Side-chain swaps in an antibody against a pyridoxamine 5'-phosphate oxidase domain protein

The surface this antibody covers is largely helical, with a hydrophobic patch of strand and loop residues on one side and a partly polar loop on the other. It belongs to a pyridoxamine 5'-phosphate oxidase N-terminal domain-containing protein. All structures and binding effects described here come from computation, and none has been measured in a laboratory.

Target sequence: MNEVVKFLQENPVQYLATVGCDGKAKCHPFMFAGELGGKLWFCTNNQKDVYKDMQSNPNIEVSVSSPAYAWIRLSGEAVFENNMDAKKMCIQNPIVKGQYGDATNPIFEVFYLKNAHAVIADFSGNPPKEYNL

Starting antibody Fv: VH: EVQLVQSGAEVKKPGESLKISCKGSGYTFTDFLIGWVRQMPGKGLEWMGIIVPGNSDTRYSPSFQGQVTISADKSITTAYLQWSSLKASDTAMYYCARLLAGVLTLRYDLWGQGTLVTVSS VL: DIVMTQTPLSSPVTLGQPASISCRSSQSLRFNNVLTFLSWLQQRPGQPPRLLIYEASNRASGVPDRFSGSGAGTDFTLKISRVEAEDVGVYYCMQSLQEPYTFGGGTKVEIK

Structure prediction before any mutation:
Amino acid sequence: MNEVVKFLQENPVQYLATVGCDGKAKCHPFMFAGELGGKLWFCTNNQKDVYKDMQSNPNIEVSVSSPAYAWIRLSGEAVFENNMDAKKMCIQNPIVKGQYGDATNPIFEVFYLKNAHAVIADFSGNPPKEYNL
Amino acid sequence: EVQLVQSGAEVKKPGESLKISCKGSGYTFTDFLIGWVRQMPGKGLEWMGIIVPGNSDTRYSPSFQGQVTISADKSITTAYLQWSSLKASDTAMYYCARLLAGVLTLRYDLWGQGTLVTVSS
Amino acid sequence: DIVMTQTPLSSPVTLGQPASISCRSSQSLRFNNVLTFLSWLQQRPGQPPRLLIYEASNRASGVPDRFSGSGAGTDFTLKISRVEAEDVGVYYCMQSLQEPYTFGGGTKVEIK
């Protein structure tokens, strides 16, 4: 958990893959919002295609590289929950606040990853580090 | 063409009402927010507030809270700035601007041409 | 509110020579040590503002590479490497870290 959270926080330019409603791979720019209650939280807008994709198929994967060319693959099932504490955490980001204003905006959605699995790898020759979260 | 087009210049007297418009075209209007910015004659820029056109959720600078009303009509891709009772100190150029709120960016990437409002007795 | 202070107020420049504009914020504009909520705008005479630089150093689409932004935290610089006639106007820094968004007082670039 701590190494995964650290990697995501240090490398906020992330990409989130969905299975599109058309059955095709989709890739979306995304940012990890934070850890709360032992869960990895993200946010989105319920008017966007990425939200519709996750309603149709909750299986997603998040990937990002570090400047040192390490990378993470974080997979799991998106679970949307009207969690006010998670929304308040997300809104601390000025981009999120600029877009939604406050945590009560009806198009503002938060989700966490259920059955999350993370792999952190690099070009050192060492085995990848695996985490079940 | 992606653009914001504002209504024409206005000459008003103190106490009159006014509603100026900002029409977006060439893009999906509800994907972006619209902000309003005041520029008093010979002065700099002042952020007035912002609206989410999809649900008309509106936020104001404390300096403008209660002084103006920001609204939008998404069916005609238009945002509005409105005064119920103009003052001479409202004489200024008013710009609308489109706010891009992306994953790692928050910026006003498109500006209207401006609407000059003159309030004099 | 975050106060944005620009210097100089006026920058008369010979054509083809560099110009440098400074902006200082009353608090850091960084979030999570990665994002910097600082933009530069250009306002040519009689025209609306135009986005030049976002996130302190990224040029907006269609902005010539003679414009560059730098800085972090509270101190920011806009540079024009070789001033052209079309660069005449007033330049503003703007913060979008927290509402209300605020602007610097402006710097007038003019040809001498």
């Amino acid at each position: 958990m701590n190494e995964v959270v650290k990697f995501l926080q240090e490398n906020p330019v992330q990409y989130l893959a969905t299975v599109g409603c058309d059955g095709k791979a989709k890739c979306h720019p995304f940012m990890f919002a934070g850890e709360l209650g032992g869960k990895l939280w993200f946010c989105t807008n319920n008017q966007k295609d990425v939200y519709k994709d996750m309603q149709s198929n909750p299986n997603i994967e998040v990937s990002v590289s570090s400047p040192a060319y390490a990378w993470i693959r974080l997979s799991g099932e998106a679970v949307f929950e009207n969690n006010m504490d998670a929304k308040k955490m997300c809104i601390q980001n000025p981009i999120v606040k600029g877009q939604y204003g406050d945590a009560t905006n009806p198009i503002f959605e938060v989700f966490y990853l259920k059955n999350a699995h993370a792999v952190i790898a690099d070009f050192s020759g060492n085995p990848p580090k695996e985490y079940n979260l | 063409e992606v653009q914001l087009v504002q209504s024409g210049a206005e000459v008003k007297k103190p106490g009159e009402s006014l509603k100026i418009s900002c029409k977006g075209s060439g893009y999906t209007f509800t994907d972006f927010l619209i902000g309003w910015v005041r520029q008093m004659p010979g002065k700099g820029l002042e952020w007035m507030g912002i609206i989410v056109p999809g649900n008309s959720d509106t936020r104001y600078s404390p300096s403008f809270q209660g002084q103006v009303t920001i609204s939008a009509d998404k069916s005609i891709t238009t945002a509005y700035l409105q005064w119920s009772s103009l003052k001479a100190s409202d004489t200024a150029m008013y710009y609308c601007a489109r706010l891009l709120a992306g994953v790692l960016t928050l910026r006003y990437d498109l500006w209207g041409q401006g609407t000059l409002v003159t309030v004099s007795s | 509110d975050i106060v944005m202070t620009q210097t100089p107020l006026s920058s008369p420049v010979t054509l083809g020579q560099p110009a440098s504009i400074s902006c200082r914020s009353s608090q850091s504009l960084r979030f999570n040590n990665v994002l910097t909520f600082l933009s530069w705008l250009q306002q040519r005479p009689g025209q609306p503002p135009r986005l030049l630089i976002y996130e302190a150093s990224n040029r907006a689409s269609g902005v010539p590479d003679r414009f560059s932004g730098s800085g972090a935290g509270t101190d920011f610089t806009l540079k024009i490497s070789r001033v052209e006639a079309e660069d005449v106007g007033v330049y503003y820094c703007m913060q979008s870290l927290q509402e209300p968004y605020t602007f610097g007082g402006g710097t007038k670039v003019e040809i001498k």

H: and L: mark the antibody's heavy and light chains, and residues without a prefix belong to the target. Numbering runs sequentially along each chain.

In the starting model, the light chain covers Gln92 to Ile95. CDR-H3 reaches from Ile95, Gly98 and Gln99 to the patch around Val13 and Met31, while CDR-H2 hydrogen-bonds to Asn105 and the Gly98 backbone. Each mutant is made from, and compared with, the best design so far, called the parent sequence.

1. What happens when H:Leu106Phe in CDR-H3 is paired with L:Phe37Val in CDR-L1? Computed binding goes down sharply. In the parent sequence, the leucine rests on Ile95 and Gly98, and the phenylalanine on Pro94 and Ile95. The mutant cannot be placed reliably. Enlarging one side chain while shrinking the other may spoil the fit around Ile95, but neither swap can be blamed alone.

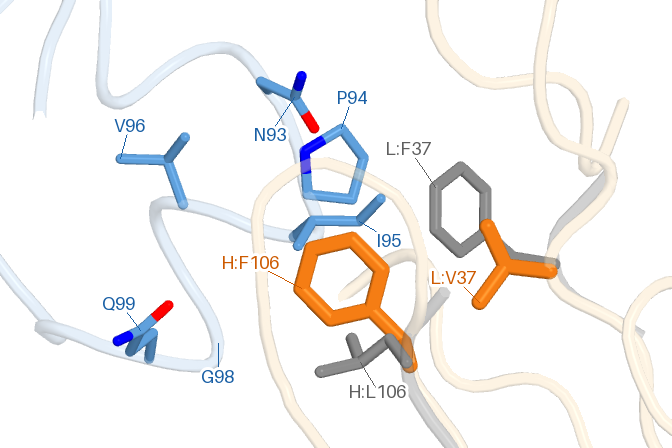
H:Leu106Phe and L:Phe37Val, overlaid on the parent's pose near Pro94, Ile95 and Gly98, with old side chains gray, new ones orange and target residues blue. The close-ups each come from a single predicted structure, whose polar contacts are dashed; the text counts only contacts that most of the models share.

2. How does H:Leu99Phe fare in CDR-H3? It is predicted to impair binding severely. The leucine only grazes Gly98, yet the mutant has no dependable bound model. So light a contact does not explain the loss, though the leucine may help shape its loop.

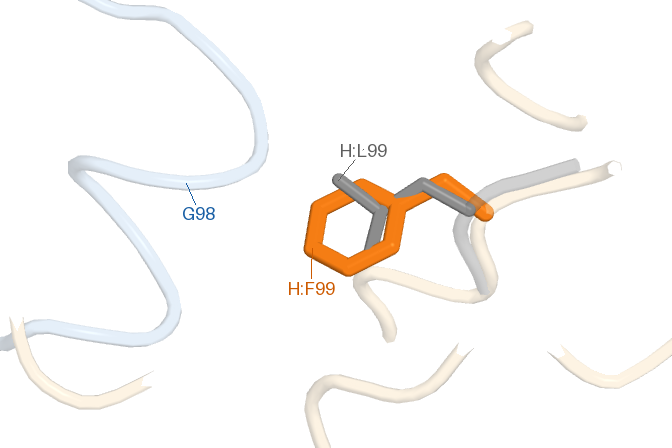
H:Leu99Phe beside the target's Gly98.

3. What does H:Asn55Asp do in CDR-H2? Computed binding goes far down. The asparagine hydrogen-bonds to Asn105, and the mutant's position on the target is uncertain. Aspartate is similar in size, but its negative charge may be costly to shield from water against this loop.

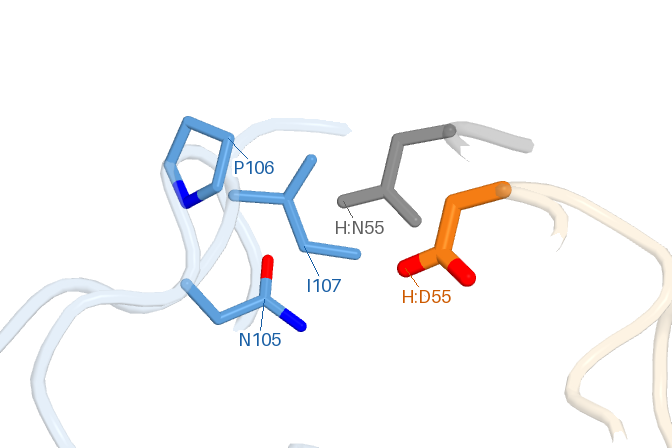
H:Asn55Asp with Asn105, Pro106 and Ile107.

4. What is the effect of L:Phe31Leu in CDR-L1? This swap is predicted to impair binding greatly. The phenylalanine lies across Gln92, Asn93 and Pro94, while the mutant yields no trustworthy pose. Leucine is also hydrophobic, which suggests that the flat ring matters. Aromatic rings often stack well against proline.

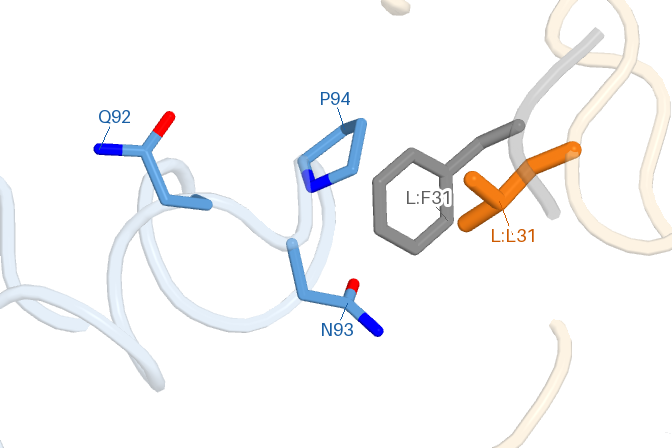
L:Phe31Leu next to Gln92, Asn93 and Pro94.

5. What about a small polar residue there, with L:Phe31Ser? Computed binding goes down steeply, and no convincing complex emerges. Serine can form hydrogen bonds, but it is probably too short to cover the surface from Gln92 to Pro94 as the ring does.

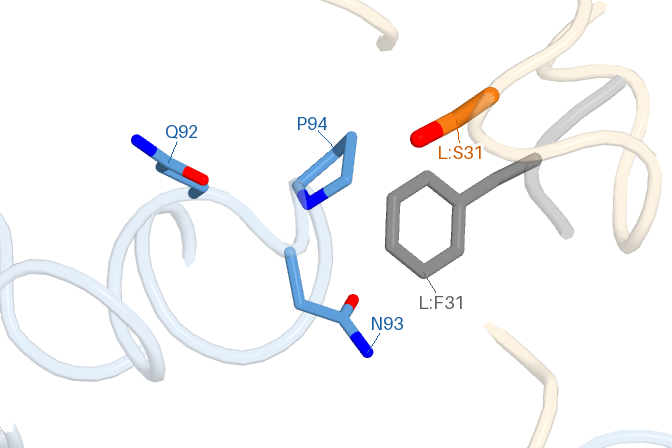
L:Phe31Ser with the target stretch from Gln92 to Pro94.

6. And L:Phe31Pro? It too is predicted to impair binding severely, leaving the bound arrangement unresolved. Proline removes the aromatic face that meets Pro94 and restricts the loop's backbone. The missing aromatic ring is the simplest explanation shared by these three swaps.

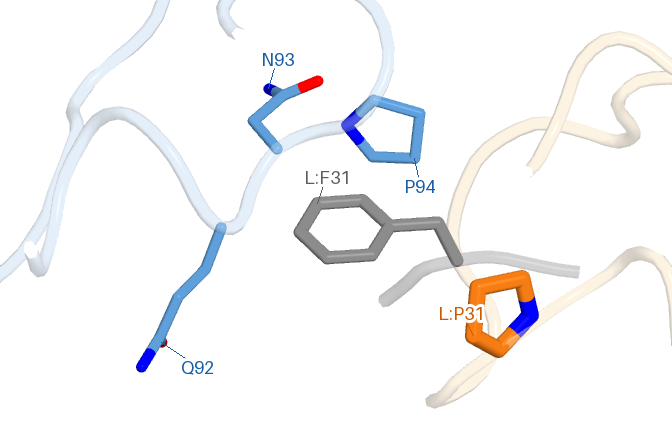
L:Phe31Pro, overlaid on the parent's pose beside Gln92, Asn93 and Pro94.

7. What comes of H:Val52Arg in CDR-H2? Computed binding goes up by a wide margin. Valine scarcely reaches Gln99, whereas arginine hydrogen-bonds to that residue's backbone and lies against Ile107. Its length seems to bridge a gap, supplying both a nonpolar stem and a hydrogen-bonding tip. This mutant becomes the parent sequence.

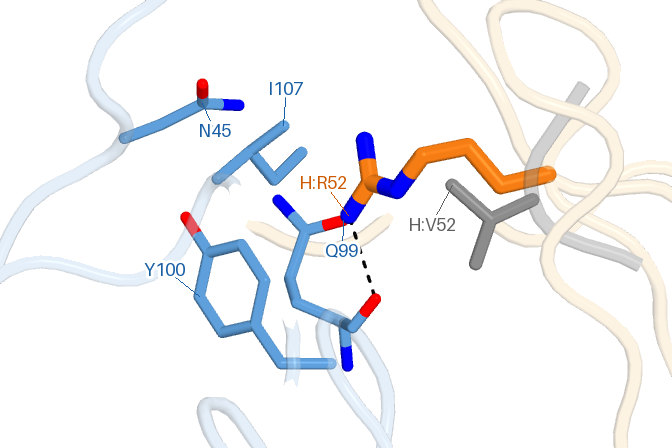
H:Val52Arg among Asn45, Gln99, Tyr100 and Ile107.

8. Does L:Tyr101His in CDR-L3 make a difference? It is predicted to impair binding. The tyrosine brushes Gly98, and histidine keeps no lasting contact with the target, although H:Arg52 gains packing against Gln99. These small shifts do not account for the decline.

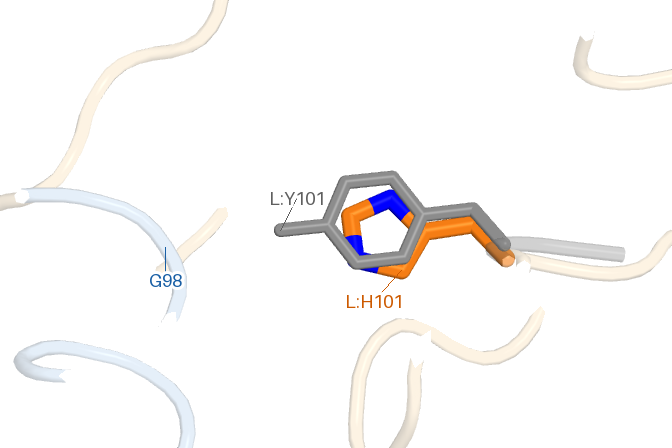
L:Tyr101His near the target's Gly98.

9. How does H:Asn55Ile compare in CDR-H2? Computed binding stays about level. With H:Arg52 present, the asparagine only skims Ile107, so it has no Asn105 bond to lose. Isoleucine settles against Ile107, while H:Arg59 loses a hydrogen bond that it makes to the Lys97 backbone in this parent. The new hydrophobic contact brings no net gain, and the swap is not kept.

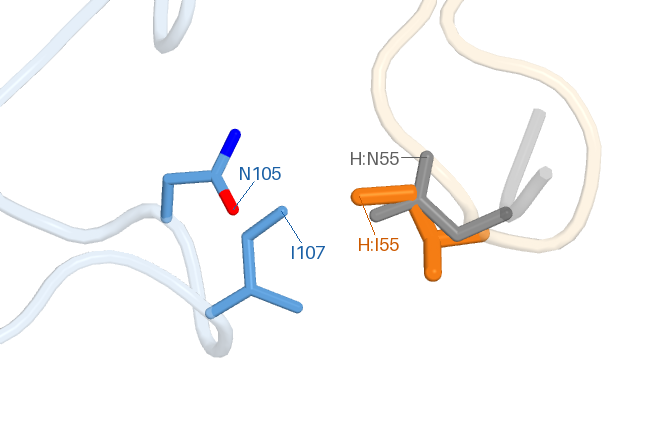
H:Asn55Ile alongside Asn105 and Ile107.

10. What if H:Leu99Gly removes a CDR-H3 side chain altogether? Computed binding goes down drastically. The parent's faint contact with Gly98 gives way to a complex that cannot be modelled with confidence. Since both phenylalanine and glycine fare badly, leucine may be a well-sized support for the loop.

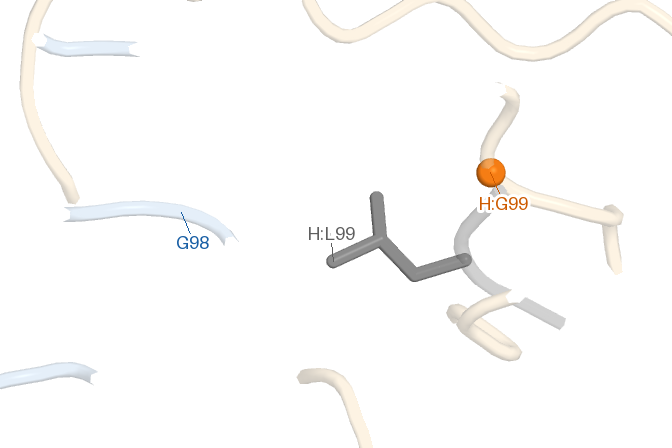
H:Leu99Gly shown with Gly98.

11. What does a positive charge in CDR-L3, from L:Tyr101Lys, do? It leaves computed binding essentially unchanged. The glancing contact with Gly98 disappears, as does the bond from H:Arg59 to Lys97. Lysine and histidine both lose touch with the target, so the contacts do not explain their different outcomes. The parent sequence stays.

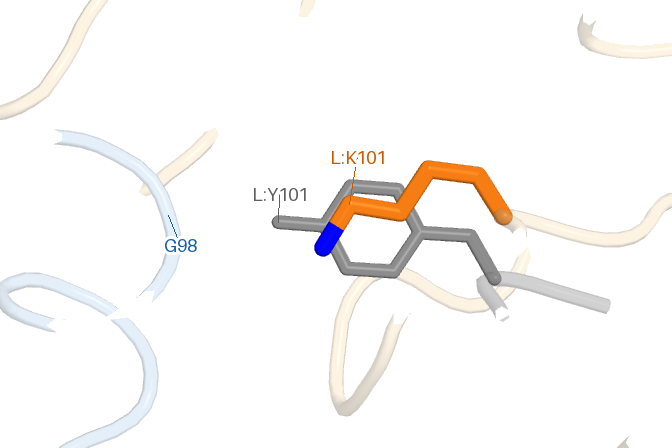
L:Tyr101Lys and the target's Gly98.

12. How does the interface respond to H:Arg59His in CDR-H2? The swap is predicted to impair binding heavily. Arginine hydrogen-bonds to the backbone of Lys97 and Gly98 and leans on Gly101, where the helix gives way to a loop. The mutant has no reliable pose. Histidine, shorter and mostly neutral, probably cannot serve those backbone oxygens in the same way.

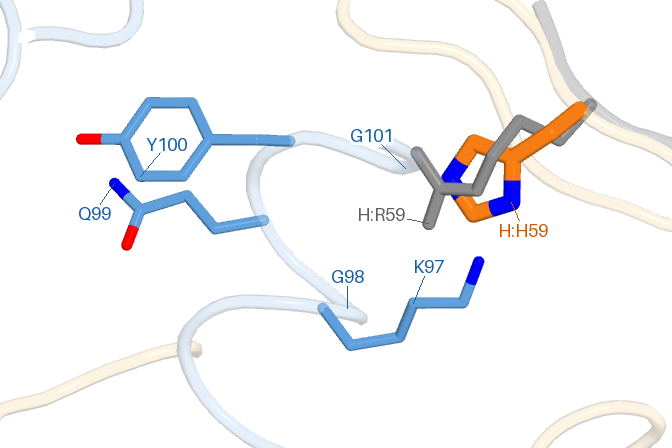
H:Arg59His beside the target segment from Lys97 to Gly101.

13. What do L:Phe31Tyr and L:Val34Thr do together in CDR-L1? Computed binding hardly moves. Tyrosine keeps the ring's contacts from Gln92 to Pro94, threonine gives up valine's contact with Pro12, and H:Arg59 loses its bond to Lys97. This fits a preference for an aromatic residue at L:31, although opposing effects could be cancelling. The pair is not carried forward.

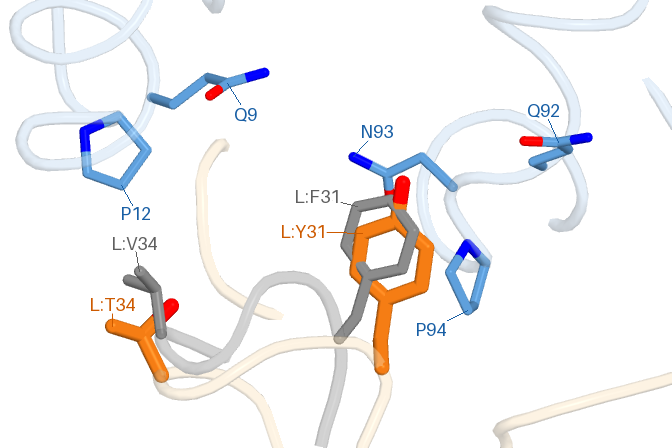
L:Phe31Tyr and L:Val34Thr with Gln9, Pro12, Gln92, Asn93 and Pro94.

14. Where does L:Leu97Tyr in CDR-L3 lead? It is predicted to improve binding. Both side chains sit against Pro94, but the broad tyrosine ring plausibly fits the proline better. The gain comes despite the loss of the bond from H:Arg59 to Lys97, suggesting that this bond is dispensable. The swap joins the parent sequence.

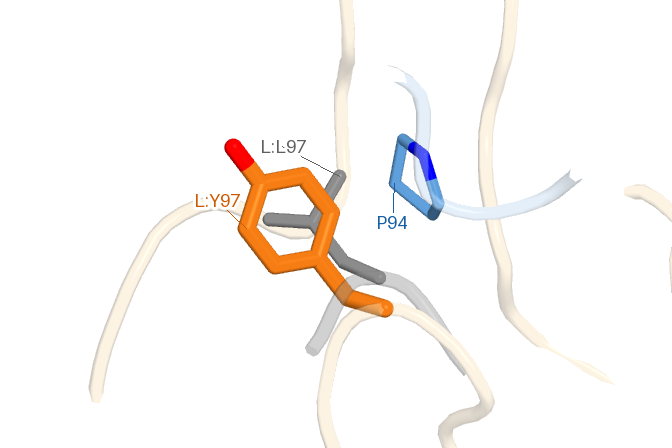
L:Leu97Tyr beside Pro94.

15. What happens when L:Phe31Tyr is combined with L:Gln98Asp in CDR-L3? Computed binding goes up. Tyrosine covers Gln92, Asn93 and Pro94 as phenylalanine does, and aspartate forms a salt bridge with Lys97 where glutamine has no stable contact. The charge pairing is a plausible reason, but neither swap is tested alone. Both enter the parent sequence.

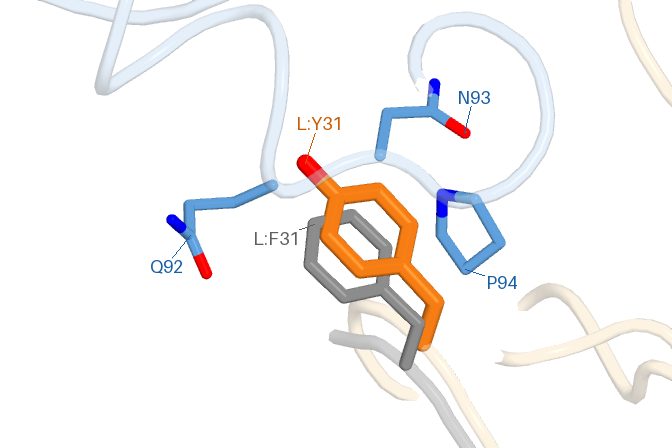
L:Phe31Tyr next to Gln92, Asn93 and Pro94.

16. How does an aromatic ring in CDR-H2, from H:Arg52Tyr, perform? Computed binding goes down. In this parent, arginine hydrogen-bonds to the Gln99 backbone and nestles against Tyr100 and Ile107. Tyrosine retains only the Ile107 contact, so bulk alone appears unable to replace arginine's flexible reach and hydrogen bonding.

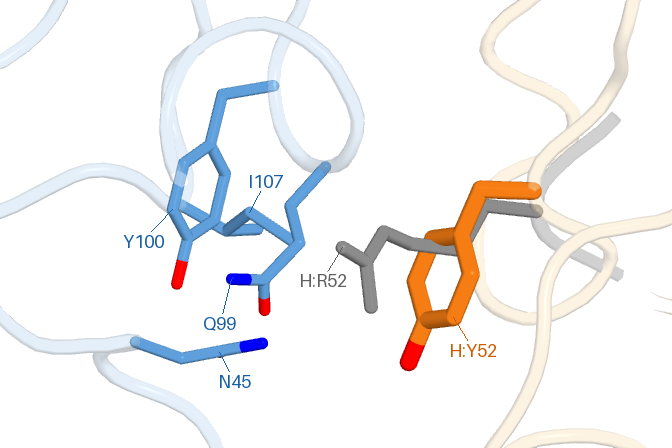
H:Arg52Tyr with Asn45, Gln99, Tyr100 and Ile107.

17. What follows from H:Arg59Gly in the same loop? It is predicted to impair binding greatly. Glycine loses arginine's bond to the Gly98 backbone and its contact with Gly101. Nearby, H:Arg52 gains a bond to the Gly98 backbone but leaves Ile107, and H:Asn55 replaces H:Asp57 as the partner of Asn105. This rearrangement apparently cannot make up for the missing arginine.

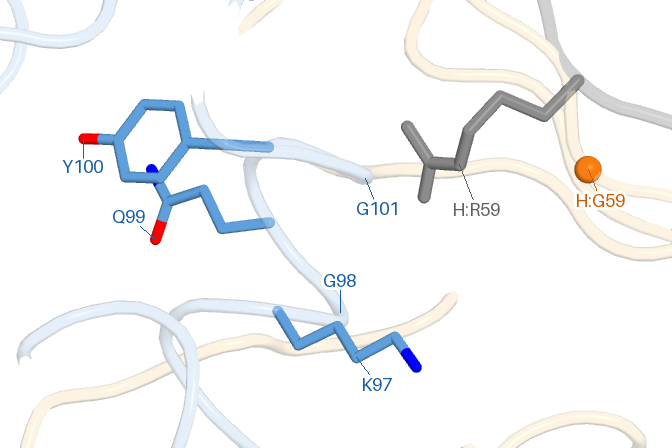
H:Arg59Gly alongside target residues Lys97 to Gly101.

The best design overall is mutant 15, which carries H:Val52Arg, L:Phe31Tyr, L:Leu97Tyr and L:Gln98Asp. Its computed binding is far better than that of the starting antibody, and its interface is modelled with confidence.

Its sequence: VH: EVQLVQSGAEVKKPGESLKISCKGSGYTFTDFLIGWVRQMPGKGLEWMGIIRPGNSDTRYSPSFQGQVTISADKSITTAYLQWSSLKASDTAMYYCARLLAGVLTLRYDLWGQGTLVTVSS VL: DIVMTQTPLSSPVTLGQPASISCRSSQSLRYNNVLTFLSWLQQRPGQPPRLLIYEASNRASGVPDRFSGSGAGTDFTLKISRVEAEDVGVYYCMQSYDEPYTFGGGTKVEIK

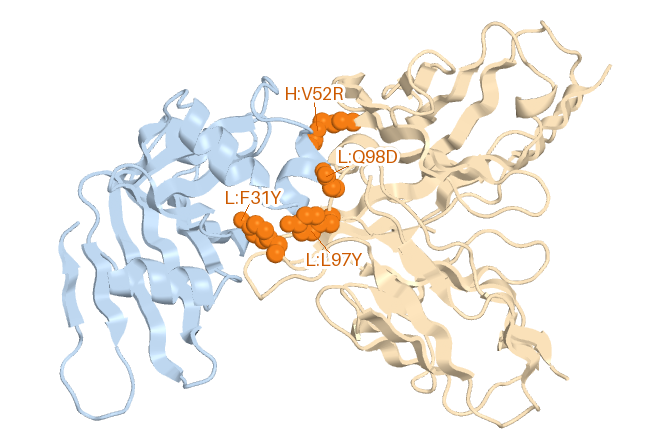
The whole final complex, with the target pale blue, the antibody pale orange and the side chains that differ from the start as orange spheres.

For this target, the predictions favor long hydrogen-bond donors facing the backbone at the end of the helix: arginine at H:52 for Gln99 and at H:59 for Gly98. Around Pro94 they favor aromatic rings, with phenylalanine or tyrosine at L:31 and tyrosine at L:97. The best design also sets an aspartate at L:98 opposite Lys97, though its separate contribution is unknown. It keeps H:Val103 and H:Leu104 on the hydrophobic patch around Val13, and H:Asp57 on Asn105, none of which is varied here.

The predictions argue against shortening either arginine, putting leucine, serine or proline at L:31, or exchanging H:Leu106 and L:Phe37 together for phenylalanine and valine. They also disfavor histidine at L:101 and, at least in the starting antibody, aspartate at H:55. At H:99 they favor keeping leucine over a much larger or smaller residue, even though it hardly meets the target.